# Designing a minibinder against a Megasphaera conserved domain protein

The target was a conserved domain protein from Megasphaera.

Target sequence: MERMTVGFETYDEQGNKIVSLDKRVATLIGKHKTDAVKGVFFNMQIKEGQTWAFFVRLGESMPSELPSLEIHDSYISWEFNINGILEEDLKKVATWGEIVYGRY

Starting binder: SPKIVRVDVEVEVEDRPDGSAVITLRFYVDEEPDENTVLYVPEAKFKVGDIPVVMVGPVSESVLELLKEVLEDRGIKKVEIKVEIIKRQ

Folding the sequences together gives this model.
């Protein structure tokens, strides 16, 4: 597998190279399916400021508006905006996506 | 301990006809970051192909490599991520 980036390069408005993106290794803690319109999941390794997270859609019935995510010590919360969502799509909420998270 | 800096991020996504994608992340900073600086994204929302993504938290090369892997596992043919760190004058 070819790596897409090795050492990101950054530039100021004049085109001069500046310090690259942080190279410290992040670790994957886990994945959590968003099985409700809103909720939280707990993990003692979650620390605000040190934890990163992605939400990624898995299902086609998800609302068009992306959910909000919040990272707190020991938990991550999510909330979808279901305004205008059909009840038949709401029944499929567990298929909408998952949160991939880890620590820095 | 690292200095955590919350940054505004702009995300530009180019979806290519072959099913690959290029994601450009533009971080706007007040000071040039150094090796002890961690850029923190409060929330970035974007789509790659038909895959919506929400990204929160500290950003490093390894975090972005994981994002690439997740997207490619979801069917994006090849993901390229470009980072631009722009100092506001």
């Amino acid at each position: 597998m070819e790596r897409m980036t090795v050492g990101f390069e950054t530039y100021d408005e004049q085109g001069n190279k500046i310090v690259s993106l942080d190279k410290r290794v992040a670790t994957l803690i886990g994945k959590h399916k968003t099985d409700a319109v809103k909720g939280v999941f707990f993990n003692m390794q979650i620390k605000e400021g040190q934890t990163w997270a992605f939400f990624v859609r898995l299902g086609e019935s998800m609302p068009s508006e992306l959910p909000s995510l919040e990272i707190h010590d020991s938990y991550i919360s999510w909330e979808f905006n279901i305004n205008g969502i059909l009840e038949e799509d709401l029944k499929k909420v567990a298929t909408w996506g998952e949160i991939v998270y880890g620590r820095y | 301990s690292p200095k955590i800096v919350r940054v505004d991020v702009e995300v530009e996504v180019e979806d290519r006809p072959d099913g690959s994608a290029v994601i450009t992340l533009r971080f706007y900073v007040d000071e040039e970051p150094d090796e002890n600086t961690v850029l923190y994204v409060p929330e970035a929302k974007f789509k790659v192909g038909d895959i919506p993504v929400v990204m929160v938290g500290p950003v490093s090369e390894s975090v972005l490599e994981l994002l690439k892997e997740v997207l490619e596992d979801r069917g994006i043919k090849k993901v390229e991520i470009k980072v631009e760190i722009i100092k506001r004058q």

Every structure and every change in binding described here was computed, and none was measured.

## 1. Val38 to Thr and Ser60 to Val

In the starting binder, Val38 on strand 4 only grazed target Arg24 and Tyr104, while loop residue Ser60 sat against target Asp22 and Tyr104. With Val38 to Thr and Ser60 to Val, the binder was predicted to grip the target far worse.

The mutant could not be placed reliably on the target, so there were no new contacts to read. Valine may have crowded a spot suited to a small polar residue, but the two swaps were not tested separately. The starting design remained the parent.

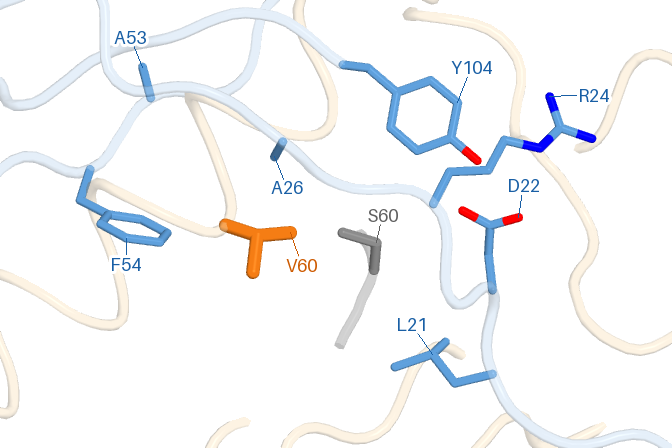
Ser60 to Val, laid onto the parent's pose, with the old side chain gray, the new one orange and target residues, including Asp22, Arg24 and Tyr104, blue. Throughout, dashed lines are the polar contacts of just the one model drawn; the description keeps to bonds found in a majority of the models.

## 2. Asp50 to Asn and Leu66 to His

The backbone of binder loop residue Asp50 hydrogen-bonded to target Arg57, and binder Leu66 on helix 1 leaned on target Trp52. Swapping in Asn50 and His66 left a stronger predicted binder, which became the parent.

Asn50 hardly reached Arg57. His66 kept the tryptophan contact and added a hydrogen bond to the backbone of target Ala26, while binder Val70 picked up target Val100. Histidine offers both a flat ring and polar nitrogens, which plausibly helped, though neither swap can take the credit alone.

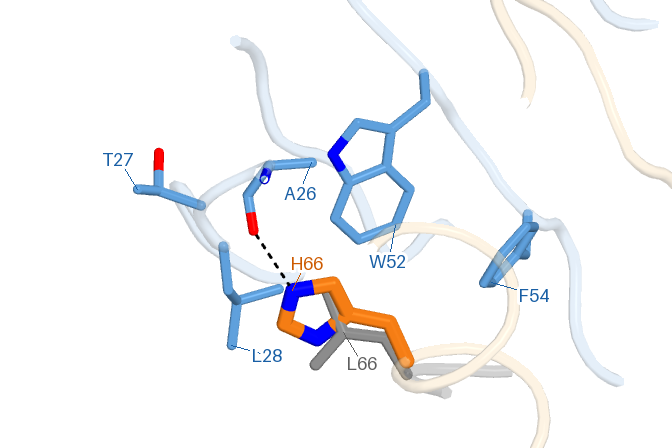
Binder Leu66 to His, beside target Ala26, Leu28 and Trp52.

## 3. Arg74 to Tyr

Arg74, on the binder's helix, lay against target Val56 and Leu58 and formed a salt bridge with target Glu98, but also sat near the positive charge of target Lys31. Arg74 to Tyr came out as an upgrade to predicted binding and was carried forward.

Tyr74 kept both hydrophobic contacts and hydrogen-bonded to Glu98. The likely benefit was that a neutral ring removed the repulsion from Lys31 while its hydroxyl still gave the glutamate a partner.

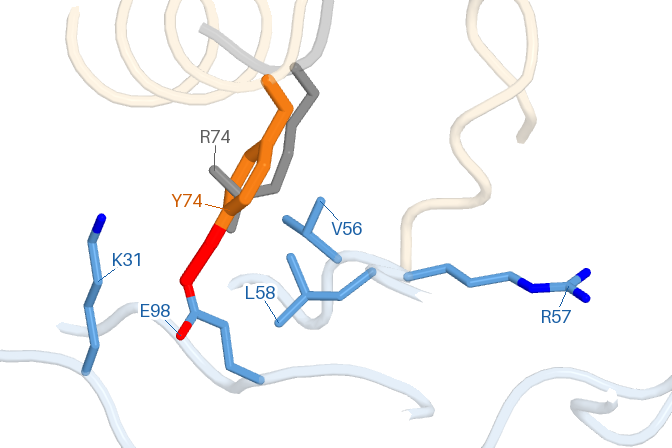
Arg74 to Tyr, among target Lys31, Val56, Leu58 and Glu98.

## 4. Pro52 to Leu

Pro52, on binder strand 6, paired backbone to backbone with target Arg57 and touched both that residue and target Leu66. With Pro52 to Leu, the binder gripped the target better in the prediction, and this mutant became the parent.

Leu52 kept those contacts and also reached target Ser61. Nearby, binder Asn50 gained a backbone hydrogen bond with target Gly59, and the helix added contacts with target Ala26 and Val56, although binder Pro58 lost target Gln50. Removing proline's ring probably let the strand pair more comfortably, and a larger hydrophobic side chain could cover more surface.

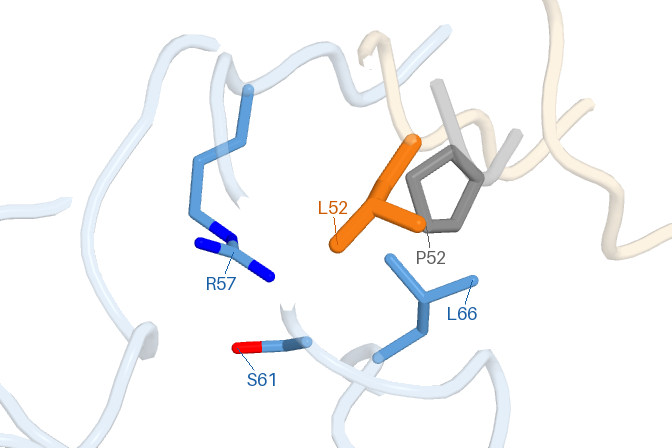
Pro52 to Leu, with target Arg57, Ser61 and Leu66.

## 5. Leu52 to Phe

The binder's new Leu52, resting against target Arg57, Ser61 and Leu66, was next changed to an aromatic residue. Swapping in Phe left an equally good binder by prediction, so the parent kept leucine.

Phe52 held the backbone bond and the Arg57 and Leu66 contacts, trading Ser61 for target Gly59. A distant backbone bond between binder Val83 and target Thr10 dropped out. The position seemed to accept either large hydrophobic side chain.

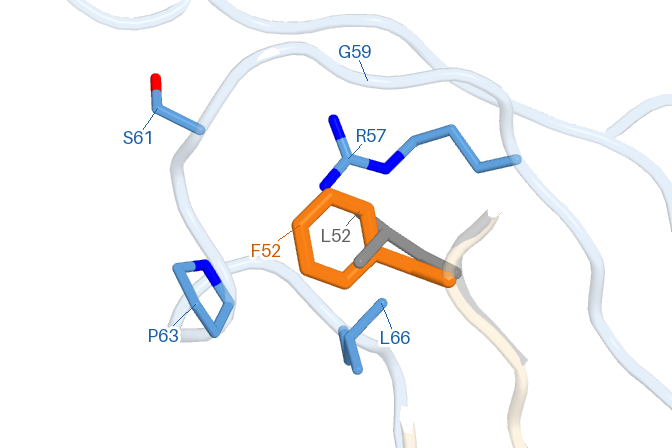
Leu52 to Phe, near target Arg57, Gly59, Ser61 and Leu66.

## 6. Leu25 to Phe and Val56 to Arg

Binder Leu25 on strand 3 had no lasting contact with the target. Binder Val56 on strand 6 paired with the backbone of target Ala53 and nestled against target Leu69 and Ile71. Together, Leu25 to Phe and Val56 to Arg were a large downgrade to predicted binding, and both were dropped.

Phe25 stayed off the interface. Arg56 kept the backbone bond and Ile71 but lost Leu69, and the salt bridge from binder Glu61 to target Lys23 was among the losses elsewhere. A charge on a hydrophobic patch was the likelier problem, though Phe25 could have disturbed the binder's fold.

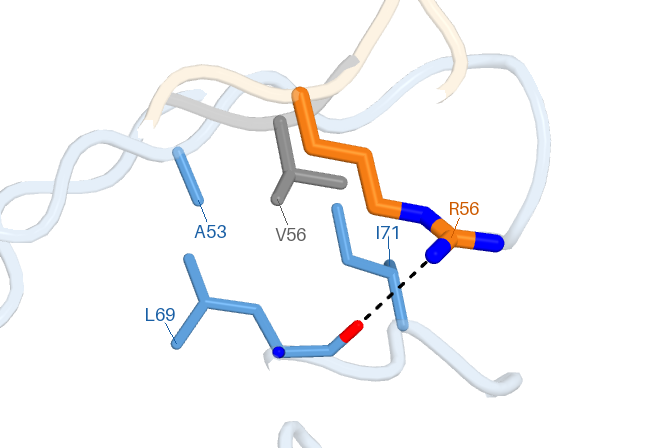
Binder Val56 to Arg, against target Ala53, Leu69 and Ile71.

## 7. Glu69 to Gln

Glu69 sat on the binder's helix without a regular partner on the target. With Glu69 to Gln, the modelled grip was about the same, and the parent stood.

Gln69 found no partner either, which suggested that this charge mattered little. Binder Glu61 lost touch with target Leu21 and binder Val83 lost its bond to target Thr10, at no evident cost.

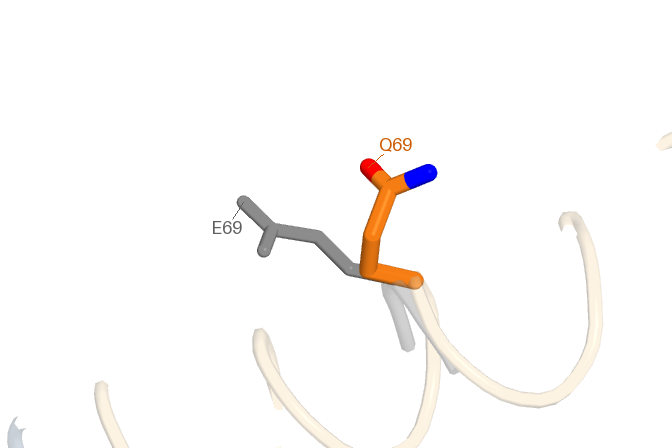
Glu69 to Gln, with no target residue near enough to draw.

## 8. Lys78 to Glu

Lys78, on binder strand 7, made no persistent contact with the target. Swapping in Glu gave a binder expected to be about as good as the parent, and it was not kept.

Glu78 likewise stayed unengaged, probably explaining why even a reversed charge made so little difference.

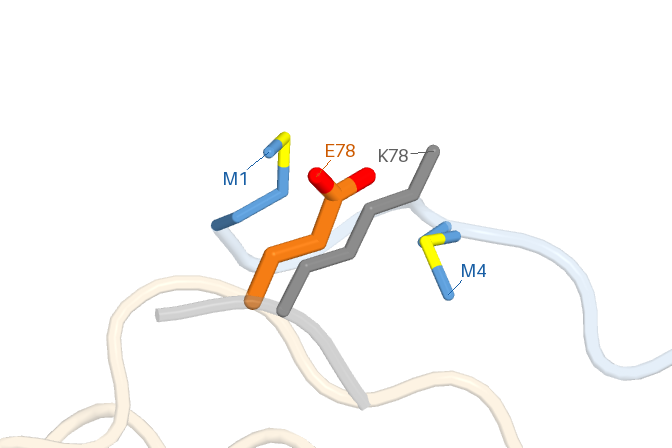
Lys78 to Glu, shown with target Met1 and Met4.

## 9. Pro2 to Glu

Pro2, in the loop at the binder's N-terminus, rested against target Arg24. Pro2 to Glu was a neutral swap for computed binding, and proline stayed.

Glu2 did form a salt bridge with Arg24. Charge pairs near a chain end often gain little, because water competes for both partners and the chain must give up some freedom, and that may have applied here.

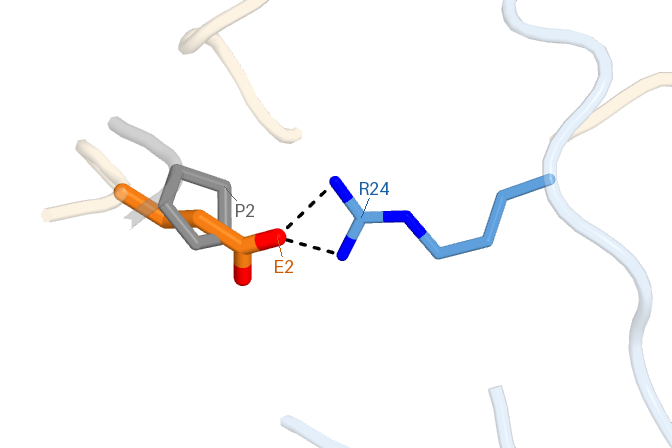
Pro2 to Glu, next to target Arg24.

## 10. Ile85 to Tyr

Ile85, on binder strand 7, touched target Thr10 and Ile18. With Ile85 to Tyr, the binder was predicted to hold the target about as well as before, so the parent was unchanged.

Tyr85 instead lay against target Val19 and hydrogen-bonded to the backbone of target Ser20. The backbone of binder Glu35 gained a bond to target Arg24, while binder Val83 lost its bond to Thr10. The gains and losses apparently cancelled.

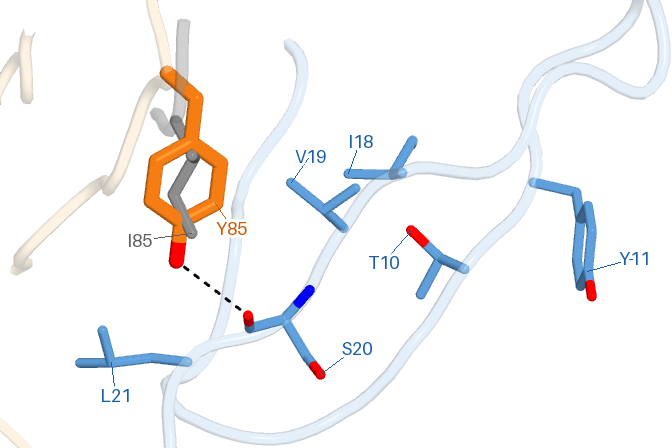
Ile85 to Tyr, among target Thr10, Ile18, Val19 and Ser20.

## 11. Glu61 to Asp

Glu61, at the start of the binder's helix, touched target Phe8, Leu21 and Lys23, paired with the backbone of target Asp22 and made a salt bridge to Lys23. Swapping in the shorter Asp left predicted binding about level, and glutamate was retained.

Asp61 preserved the salt bridge and backbone pairing, touched target Ser20 and hydrogen-bonded to the backbone of Leu21. Phe8 lost contact with this position and with binder Leu64 and Ile81. New contacts, including some with target Met4 and Val6, may have compensated.

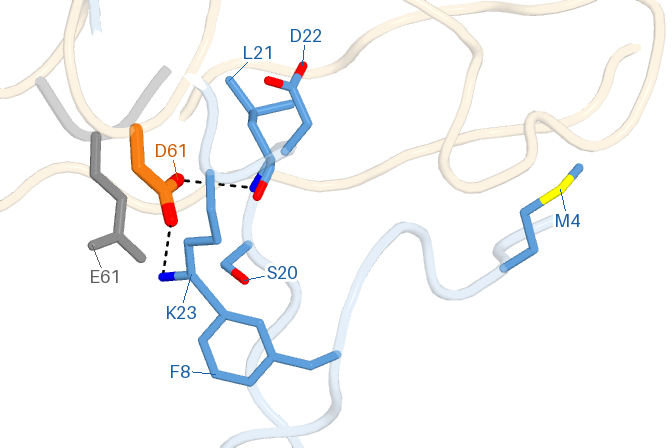
Glu61 to Asp, with target Phe8, Ser20, Leu21, Asp22 and Lys23.

## 12. Ile81 to Tyr

Ile81, on binder strand 7, leaned on target Phe8. Ile81 to Tyr counted as neutral for modelled binding and was not carried forward.

Tyr81 had no settled target contact, and binder Val83 came away from target Thr10, while binder Lys47 gained a salt bridge with target Glu60. Either the lost contacts were worth little or the new pair offset them.

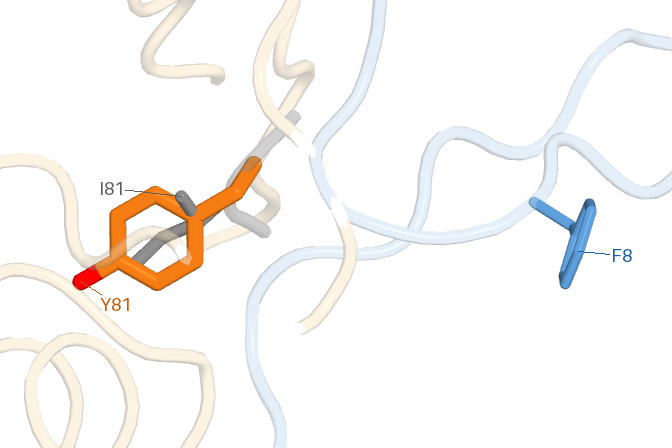
Ile81 to Tyr, shown with target Phe8.

## 13. Val5 to Lys and Val56 to Arg

Binder Val5 on strand 1 lay off the interface, whereas binder Val56 paired with target Ala53 and covered target Leu69 and Ile71. With Val5 to Lys and Val56 to Arg, the predicted grip was far worse, and the parent stayed.

Lys5 did not engage the target, and Arg56 again kept its backbone bond but lost Leu69. Binder Val70 also lost target Val56, as in mutant 6. Two large drops sharing one swap pointed toward the arginine, although it was never tested alone.

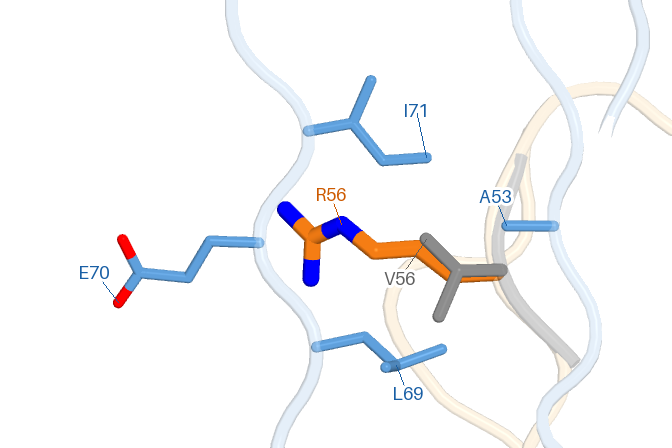
Binder Val56 to Arg, beside target Ala53, Leu69, Glu70 and Ile71.

## 14. Glu35 to Asn

Glu35, in a binder loop, only brushed target Arg24. Swapping in Asn left a weaker predicted binder, which was set aside.

Asn35 had no consistent target contact. Binder Val83 lost its bond to target Thr10, but that had also happened in neutral mutants, so the contacts did not explain the drop. One possibility was a loss of longer-range attraction between the acidic loop and positive target residues.

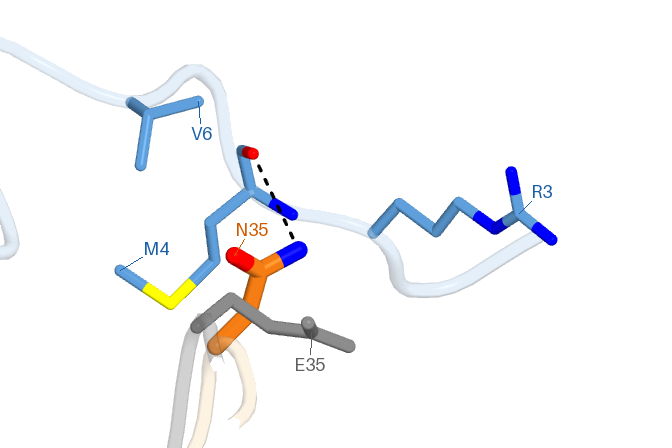
Glu35 to Asn, shown with target Arg3, Met4 and Val6.

## 15. Asn36 to His

Asn36, next along the same binder loop, also made only glancing contact with target Arg24. Asn36 to His amounted to a neutral swap in the prediction, leaving the parent in place.

His36 did not settle against the target. Binder Glu61 lost its salt bridge to target Lys23 without an apparent penalty, suggesting that this charge pair was not essential.

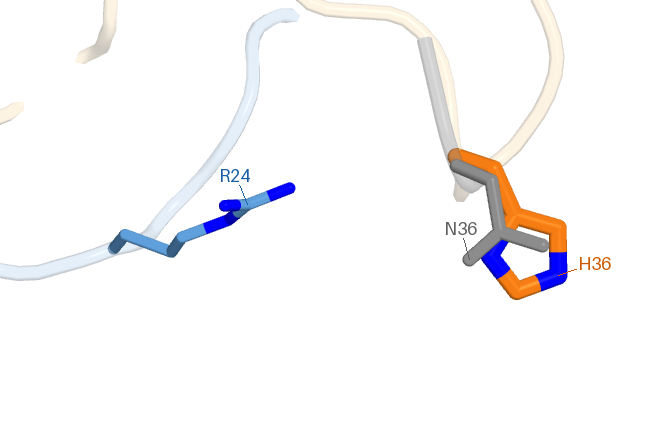
Asn36 to His, near target Arg24.

## 16. Asn36 to Thr

Binder Asn36, at the fringe of target Arg24, was then replaced by a small branched residue. With Asn36 to Thr, the binder was computed to grip about the same, and asparagine stayed.

Thr36 made no lasting target contact, and the other contacts were unchanged. This side chain seemed to contribute little as Asn, His or Thr.

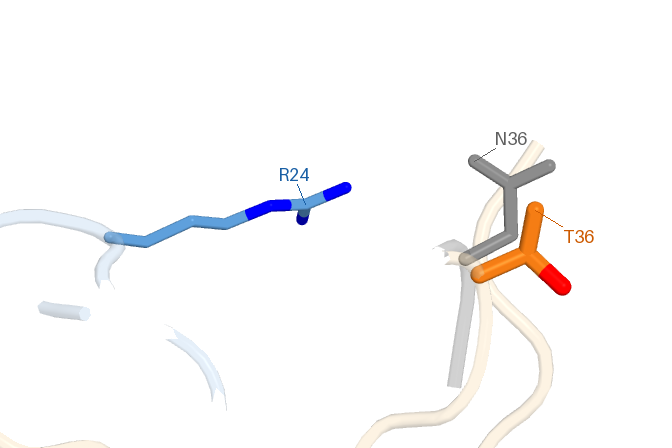
Asn36 to Thr, near target Arg24.

## 17. Val54 to Ala and Glu69 to Gln

Val54, in the middle of binder strand 6, paired with the backbone of target Phe55 and touched target Phe55, Leu66, Pro67 and Leu69. Binder Glu69 on the helix had no target partner. Swapping in Ala54 and Gln69 left a binder predicted to be equally good, and neither swap was kept.

Ala54 retained only the backbone bond, Gln69 remained unengaged, and binder Leu52 no longer lay against target Arg57. The contacts did not explain why so much lost packing was tolerated, though backbone pairing may have mattered more here than the side chain.

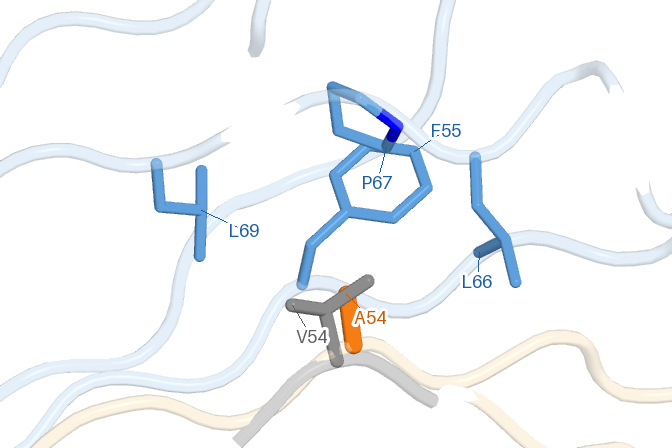
Val54 to Ala, facing target Phe55, Leu66, Pro67 and Leu69.

## 18. Glu35 to Asp

Binder loop residue Glu35, just within reach of target Arg24, was shortened with its charge intact. Glu35 to Asp proved neutral for predicted binding, and the parent was kept.

Asp35 still skimmed Arg24. Set beside the drop with the similarly sized asparagine, this suggested that negative charge mattered more here than length.

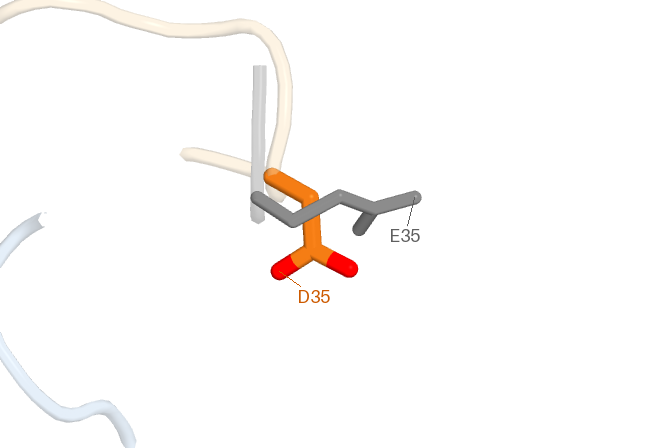
Glu35 to Asp, with no target residue close enough to show.

## The best design and what the target wanted

Mutant 4 was the best design overall. It carried Asp50 to Asn, Pro52 to Leu, Leu66 to His and Arg74 to Tyr, and was predicted to bind far better than the start, with a confidently modelled interface.

Final binder: SPKIVRVDVEVEVEDRPDGSAVITLRFYVDEEPDENTVLYVPEAKFKVGNILVVMVGPVSESVLEHLKEVLEDYGIKKVEIKVEIIKRQ

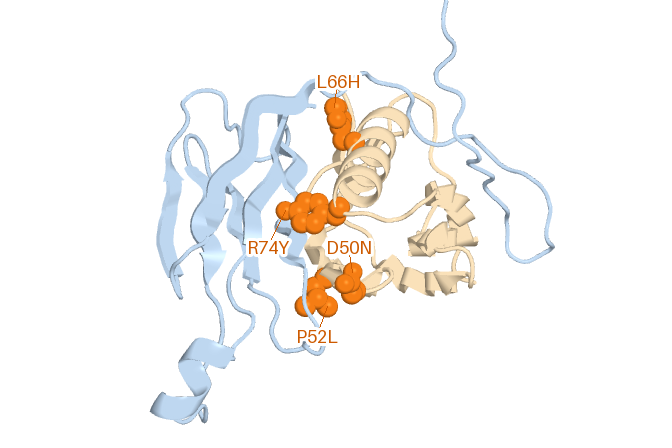
The whole final complex, with the target pale blue, the binder pale orange and side chains that differ from the start as orange spheres.

The predictions favored a binder whose strand 6 paired with the target's backbone, joining binder positions 52, 54 and 56 to target Arg57, Phe55 and Ala53. Position 52 did better with a large hydrophobic residue, Leu or Phe, in place of proline. Position 54 tolerated alanine, while position 56 appeared to need a nonpolar side chain, such as valine, against target Leu69 and Ile71.

Along the helix, binder Val63, Leu67 and Val70 covered a hydrophobic surface formed by target Trp52, Phe54, Val56 and Val100. Beside them, the predictions favored rings that could also hydrogen-bond: Tyr at binder position 74 and probably His at 66, which arrived together with Asn50. Either Glu or Asp served at binder position 61. Strand 7 added contacts around target Phe8 and Thr10, but tyrosine at binder position 81 or 85 brought no gain.

The changes to avoid in the binder, going by the predictions, were removing the negative charge at 35, putting arginine at 56 (seen only alongside other swaps), and combining Thr38 with Val60.